The target is a bacterial Fic family protein.

Target sequence: MTGQVTGQVQRLLNVIGNDAYSTKELMEILGLRHRQTFRDNYLLPAMEKGLIEMTIPAKPNSSKQKIRKVKNF

Starting binder sequence: HRLLKERRLRKVAEEAERGIRIFLRSGDEADLDALYEMIEEREEEDPDDDEETNDFYEVLYNLAYSAYLKVKALQAQ

In silico complex, binder last:
Amino acid sequence: MTGQVTGQVQRLLNVIGNDAYSTKELMEILGLRHRQTFRDNYLLPAMEKGLIEMTIPAKPNSSKQKIRKVKNF
Amino acid sequence: HRLLKERRLRKVAEEAERGIRIFLRSGDEADLDALYEMIEEREEEDPDDDEETNDFYEVLYNLAYSAYLKVKALQAQ
């Protein structure tokens, strides 16, 4: 299911660790200027693989949204 | 409540349009940075957290990114 990931997704996983972050926080840490780049190359691929989740999935564009690792096991 | 929200969002849209035009004409990434910072500041100041308001700001970010792609394509010629 989650056998391989891109280097960008791996960087996202390493940055998040065990905490929850906003889009703005993650973009700053990853050195990204464009929200679309973060979304297309980091966020959506990682969510598609089931590796990360939104804390408020019912409001995907909420200003209070955070992103965290899915707890495996 | 609705009328105030609509007036606020219209003003933000007008600011974004001007910032996009400035960046498209200059090709200067400092103008793009200023545009993103303006959108972020307006989103942060906005008292509403409903779906319509959040979708509005997402559209502005997408429009700014589309302008970026256009400038980059022109500069690659």

All structures and binding outcomes described here are computed, not measured.

## Design 1: Glu29Ser and Tyr68Phe

Binder Glu29 in helix 2 becomes serine, and Tyr68 in helix 3 becomes phenylalanine. Neither has assignable contacts, because the starting binder, the first incumbent, cannot be placed reliably on the target. The design ranks worse. Its placement is also uncertain, so contacts cannot explain the result.

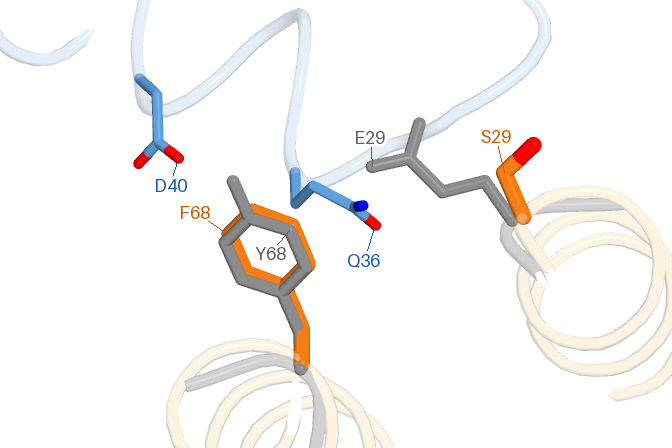
Tyr68Phe and Glu29Ser near target Gln36 and Asp40, with the old binder laid onto the new pose (old side chains gray, new ones orange, target residues blue). In every panel, a dashed line is a polar contact in that particular model; a bond that most other predictions lack is treated as absent in the text.

## Design 2: Glu29Pro

Binder Glu29, still without a known partner, changes to proline. This design underperforms the incumbent in silico. No dependable pose emerges, though proline, which lacks a backbone NH, may disturb helix 2.

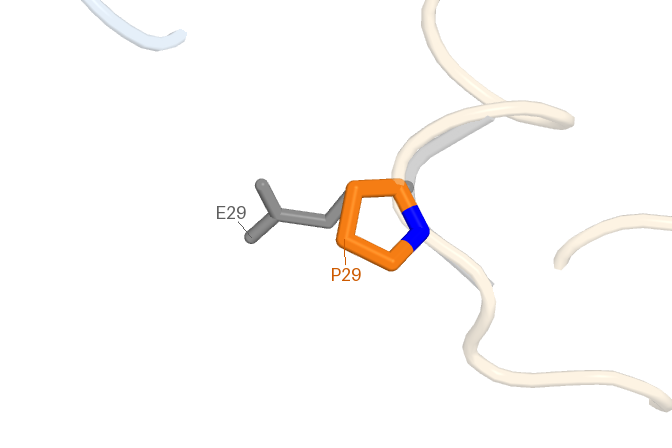
Glu29Pro, with the old binder laid onto the new pose and no target residue close enough to draw.

## Design 3: Glu40Gln and Glu43Ala

Two glutamates of binder helix 2, neither with defined contacts, become glutamine and alanine. The design ranks far better and becomes the incumbent, so both edits carry forward.

The binder now adopts a well-defined pose. Its Gln40 rests against target Lys24, and the backbone of its Ala43 hydrogen-bonds to target Ser63. Less charge or bulk here may let the helix settle against the target, although neither edit can be credited separately.

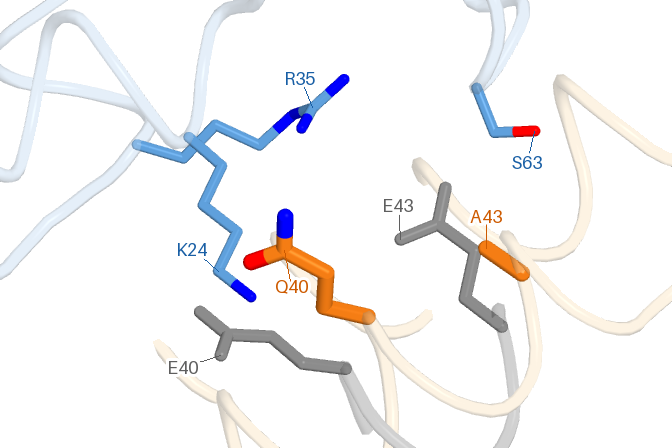
Glu43Ala and Glu40Gln with target Lys24, Arg35 and Ser63.

## Design 4: Asn54Asp and Tyr65Phe

In binder helix 3, Asn54, which lies against target Asn61 and Ser62, becomes aspartate, while Tyr65, against target His34 and Gln36, loses its hydroxyl. Together the edits are predicted to diminish binding sharply. The pose becomes uncertain. Both edits nearly preserve shape, which suggests that charge or hydrogen bonding matters at one or both sites.

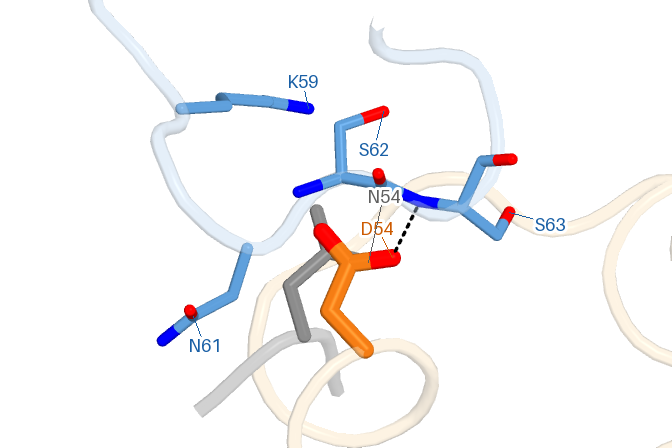
Asn54Asp with target Lys59, Asn61, Ser62 and Ser63.

## Design 5: Ala43Glu and Asp55Arg

Binder Ala43, whose backbone bonds to target Ser63, reverts to glutamate. Binder Asp55, a hydrogen-bond partner of target Asn61, becomes arginine. The result ranks far worse and has no reliable placement. Arginine cannot accept a hydrogen bond as aspartate does and may be repelled by this basic surface, but the reversion could also contribute.

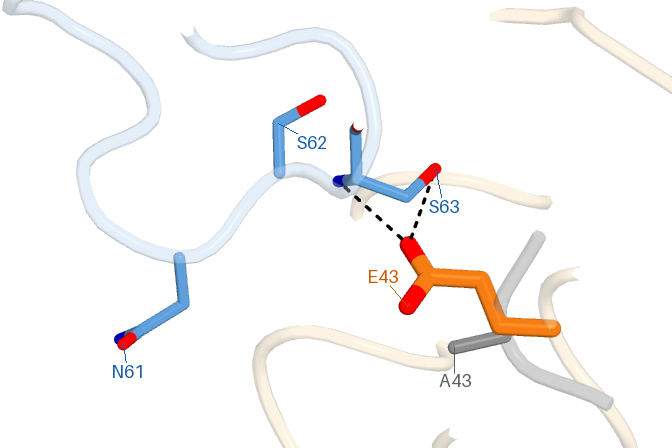
Ala43Glu with target Asn61, Ser62 and Ser63.

## Design 6: Leu32Glu and Tyr65Asn

Glutamate replaces binder Leu32, which only grazes target Arg33 and His34, and asparagine replaces binder Tyr65, which leans on target His34 and Gln36. In silico, the design underperforms by a wide margin.

The new glutamate forms a salt bridge with target Arg33 and a hydrogen bond to His34, and the asparagine bonds to target Gln36. However, binder Tyr36 loses its packing against target Arg33 and its hydrogen bond to His34, and binder Glu58 no longer lies against target Arg35. The added polar contacts apparently cannot repay these losses and the missing ring.

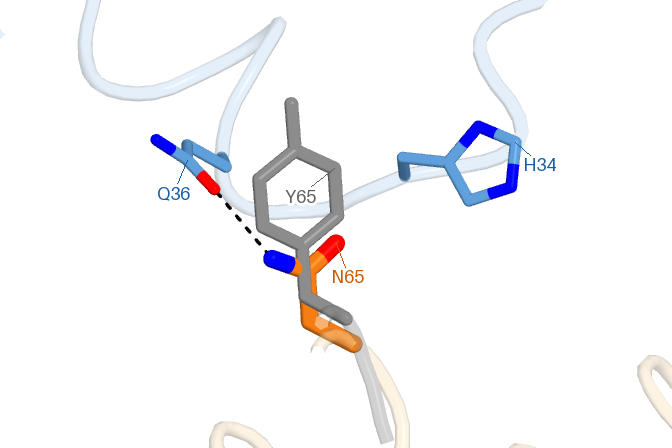
Tyr65Asn with target His34 and Gln36.

## Design 7: Asp33Trp

Binder Asp33 in helix 2, salt-bridged to target Arg33, becomes tryptophan. The edit is predicted to diminish binding. The indole lies against target Arg33 and His34, but the salt bridge is gone, and binder Glu29 and Tyr36 lose their packing against that arginine. A small acid probably suits this cluster better than a bulky ring.

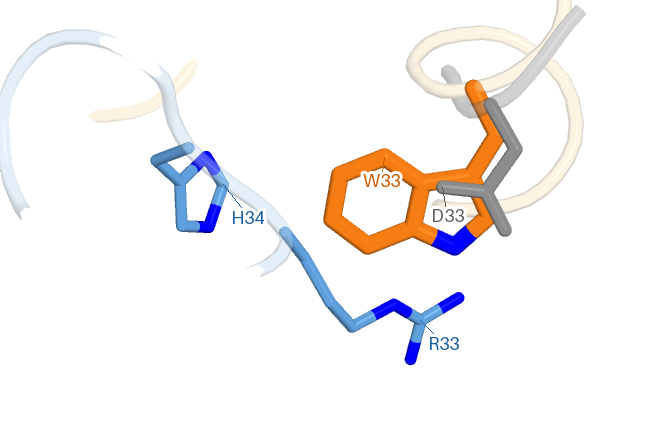
Asp33Trp with target Arg33 and His34.

## Design 8: Asn54Gln and Tyr61Phe

Binder Asn54, beside target Asn61 and Ser62, lengthens to glutamine, and binder Tyr61, which rests on target Arg35, becomes phenylalanine. Against the incumbent, the design ranks far worse. It cannot be positioned with confidence. The longer amide may fit the target loop poorly, or the tyrosine hydroxyl may matter in a way the contacts do not show.

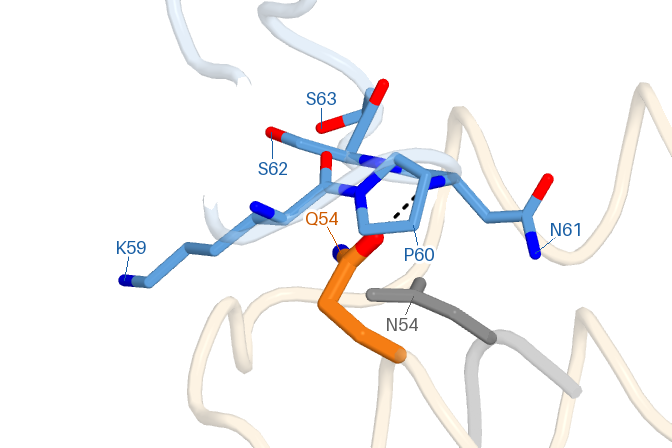
Asn54Gln with the target loop from Lys59 to Ser63.

## Design 9: Tyr65Thr and Tyr68Gln

Binder Tyr65 and Tyr68, which both touch target His34, become threonine and glutamine; the former also meets target Gln36. Predicted binding diminishes greatly, and no clear pose remains. A plausible reason is that smaller polar side chains cannot supply the broad surface that aromatic rings offer a histidine.

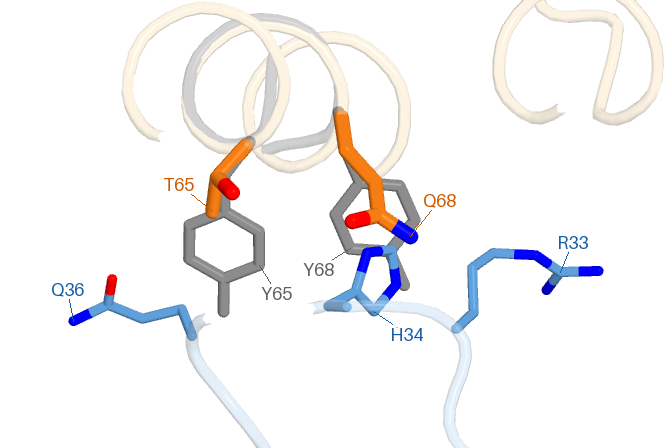
Tyr65Thr and Tyr68Gln laid onto the incumbent's pose, with target Arg33, His34 and Gln36.

## Design 10: Glu29Tyr

In the incumbent, binder Glu29 lies along target Arg33 and forms a salt bridge with it. With tyrosine in its place, the design heavily underperforms in silico, and its pose is unresolved. Loss of the charge pair is the likely cause. Serine and proline also remove this acid in earlier, lower-ranking designs, though from a binder without a settled pose.

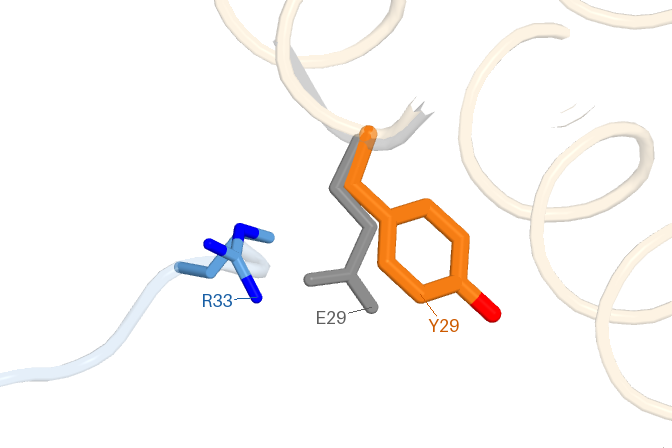
Glu29Tyr laid onto the incumbent's pose, with target Arg33.

## Design 11: Leu32Phe

Binder Leu32, in marginal contact with target Arg33 and His34, grows to phenylalanine. This design ranks far worse. The new ring settles on target His34, while binder Tyr36 gives up its contacts with target Arg33 and His34 and meets target Arg35 instead. Phenylalanine seems to displace a more useful neighbor, echoing the disturbance of Tyr36 in the design containing Leu32Glu.

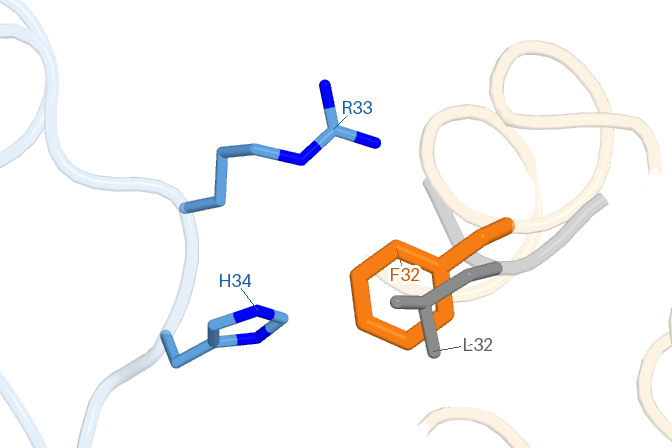
Leu32Phe with target Arg33 and His34.

## Design 12: Asp33Tyr and Asp49Tyr

Two binder aspartates become tyrosines. Asp33 pairs with target Arg33. Asp49, in the loop before helix 3, holds target Lys59 through a salt bridge and a backbone hydrogen bond, and also bonds to target Ser62. The edits are predicted to diminish binding severely. The binder no longer has a definite placement, probably because neutral rings cannot replace charge pairs, though each edit's share is unknown.

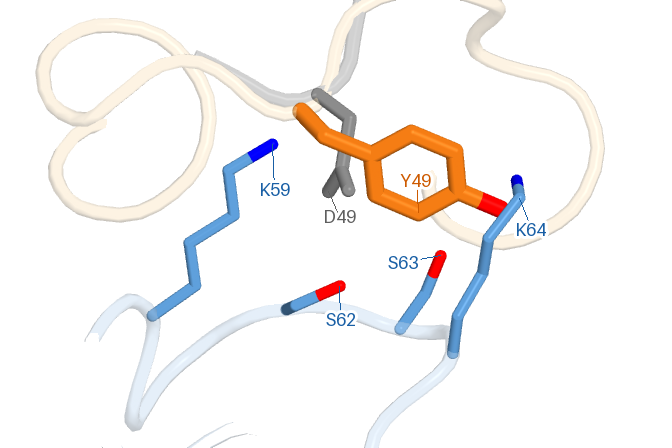
Asp49Tyr laid onto the incumbent's pose, with target Lys59, Ser62, Ser63 and Lys64.

## Design 13: Asn54Ala and Tyr61Gln

Alanine replaces binder Asn54, which nestles against target Asn61 and Ser62, and glutamine replaces binder Tyr61, which flanks target Arg35. The pair ranks far worse than the incumbent and yields no trustworthy pose. Both edits trim the contact surface of helix 3, and either could account for the decline.

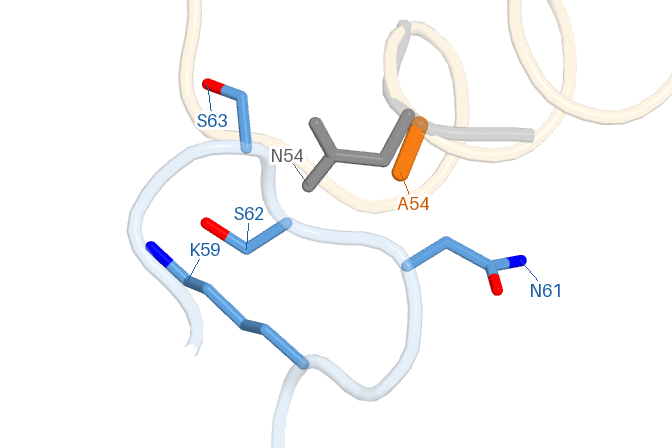
Asn54Ala laid onto the incumbent's pose, with target Lys59, Asn61, Ser62 and Ser63.

## Design 14: Tyr36His and Tyr65Phe

Binder Tyr36, which sits against target Arg33 and His34 and hydrogen-bonds to the latter, becomes histidine. Binder Tyr65, on target His34 and Gln36, becomes phenylalanine. The design greatly underperforms in silico.

The new histidine touches target Arg33 and bonds to its backbone but does not engage target His34. The phenylalanine keeps the packing partners of the tyrosine it replaces. This points toward position 36, although Tyr65Phe is not tested alone and cannot be assumed harmless.

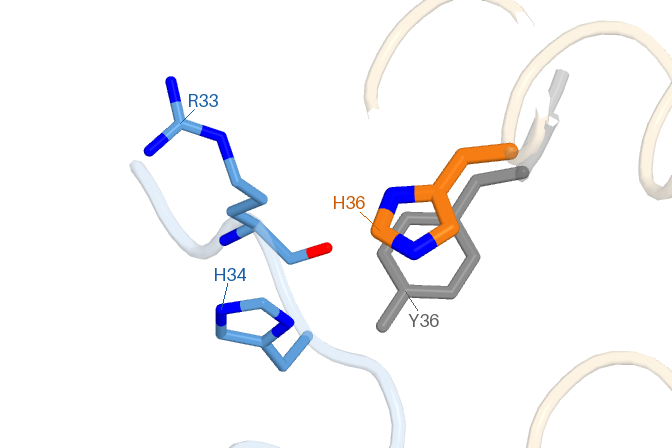
Tyr36His with target Arg33 and His34.

## Design 15: Ala43Glu and Asn54Asp

Acids replace binder Ala43, backbone-bonded to target Ser63, and binder Asn54, next to target Asn61 and Ser62. The combination ranks far worse.

The aspartate keeps the same neighbors, but the glutamate merely brushes target Arg35, and the bond to Ser63 is gone. Binder Asp49 also loses its salt bridge to target Lys59, and binder Glu58 its packing against target Arg35. Even on a basic target, extra acids may unsettle existing interactions.

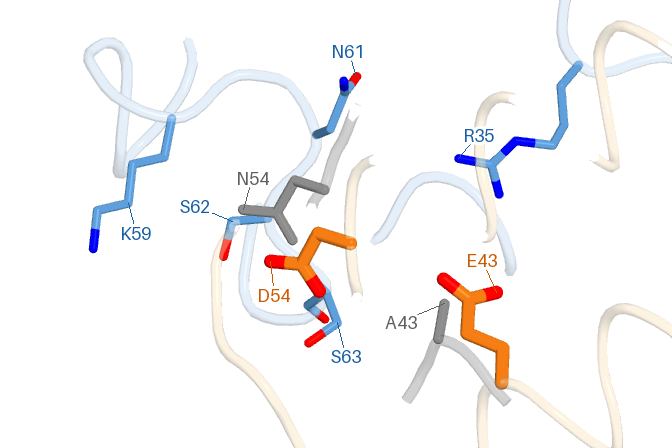
Asn54Asp and Ala43Glu with target Arg35, Lys59, Asn61, Ser62 and Ser63.

## Design 16: Glu51Asn

Binder Glu51, early in helix 3, has no persistent contact with the target and changes to asparagine. The edit is predicted to boost binding strongly, and this design becomes the incumbent.

Asn51 hydrogen-bonds to the backbone of target Ala58. An amide can donate a hydrogen bond to a backbone carbonyl, which a carboxylate cannot, and this probably explains the gain.

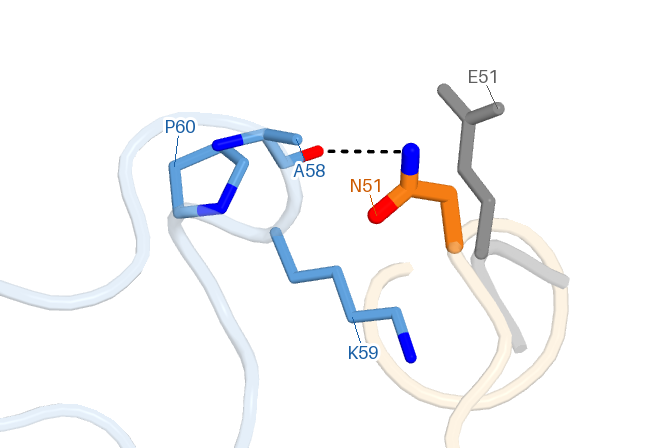
Glu51Asn with target Ala58, Lys59 and Pro60.

## Design 17: Glu6Lys and Asn54Asp

Binder Glu6 in helix 1, which has no lasting target partner, becomes lysine, and binder Asn54, against target Asn61 and Ser62, becomes aspartate. The design ranks far worse than the new incumbent.

The lysine finds no steady partner either. The aspartate retains its packing, but binder Asp49 loses its hydrogen bond to target Ser62. Every design containing Asn54Asp fares poorly, suggesting that a charge here disturbs the neighboring loop contacts, although the edit never appears alone.

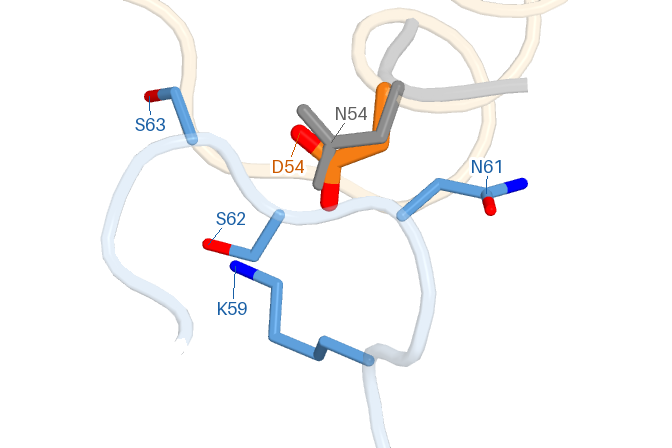
Asn54Asp beside target Lys59, Asn61, Ser62 and Ser63.

## Design 18: Asp49Arg and Glu58Arg

Arginines replace binder Asp49, the partner of target Lys59 and Ser62, and binder Glu58, which forms salt bridges with target Arg35 and Arg39 and lies against Arg35 and Asn61. Binding is predicted to diminish steeply. No credible pose is found, most likely because the reversed charges face a positive target surface.

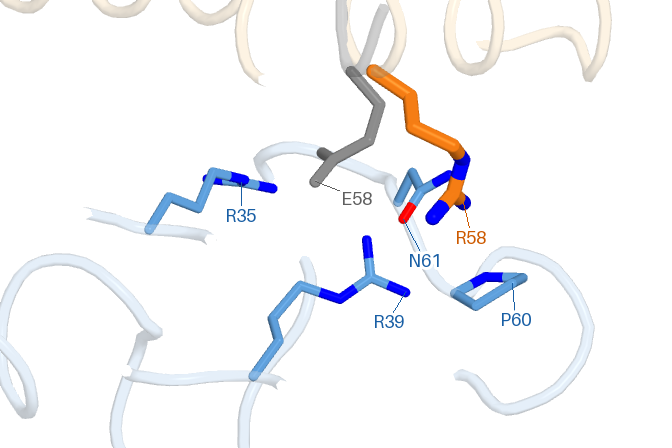
Glu58Arg laid onto the incumbent's pose, with target Arg35, Arg39, Pro60 and Asn61.

## Design 19: Asn51Phe

Binder Asn51, hydrogen-bonded to the backbone of target Ala58, becomes phenylalanine. In silico, the design underperforms by a large margin. The ring touches the same alanine but cannot make the hydrogen bond. Since asparagine outranks both glutamate and phenylalanine, the site appears to reward a hydrogen-bond donor rather than the mere removal of charge.

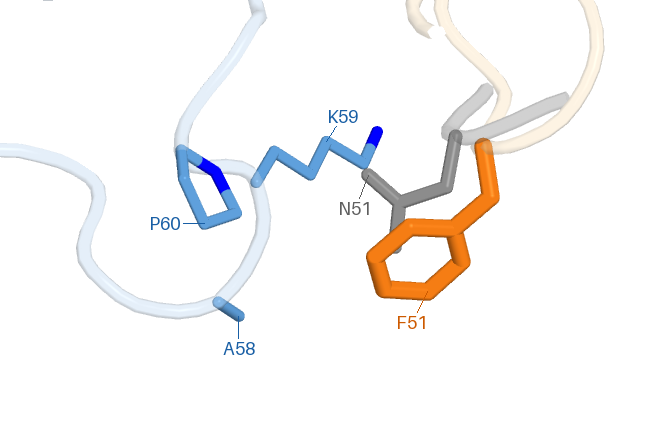
Asn51Phe with target Ala58, Lys59 and Pro60.

## What the predictions favor

Design 16 is the best overall. It carries Glu40Gln, Glu43Ala and Glu51Asn, ranks far better than the starting binder, and has a confidently predicted interface.

Final binder sequence: HRLLKERRLRKVAEEAERGIRIFLRSGDEADLDALYEMIQERAEEDPDDDNETNDFYEVLYNLAYSAYLKVKALQAQ

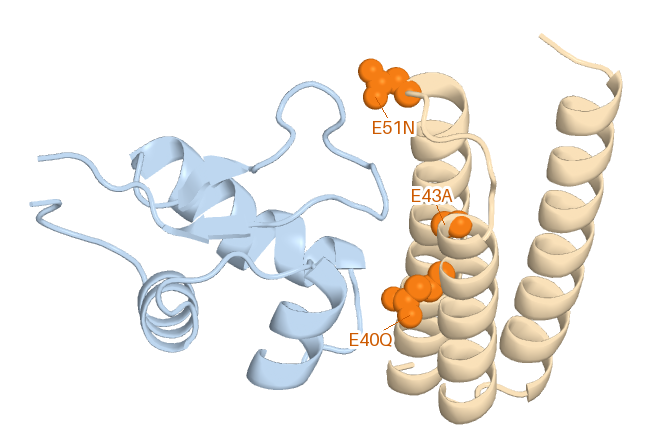
The final complex, with the target pale blue, the binder pale orange and the side chains that differ from the start as orange spheres.

The predictions favor acids placed directly opposite the target's basic residues: binder Glu29 and Asp33 at target Arg33, binder Asp49 at target Lys59, and binder Glu58 at target Arg35 and Arg39. They also favor keeping the binder's tyrosines, with Tyr36, Tyr65 and Tyr68 around target His34 and Tyr61 against target Arg35.

Along the target loop from Ala58 to Ser63, compact and mostly polar side chains are preferred. Binder Asn51 bonds to the loop's backbone, Asn54 provides a neutral fit, Asp55 bonds to target Asn61, and Ala43 reaches target Ser63 through its own backbone. Elsewhere, neutral binder Gln40 lies against target Lys24. Single edits support the choices at binder positions 29, 32, 33 and 51, while the others rest on paired edits and modelled contacts.

The predictions disfavor removing or reversing the paired acids, shrinking the tyrosines, placing acids at binder positions 43, 51 or 54, and changing Leu32 in ways that dislodge Tyr36. They also disfavor trading a salt bridge or a well-placed hydrogen bond for aromatic bulk, even when the new ring touches the target.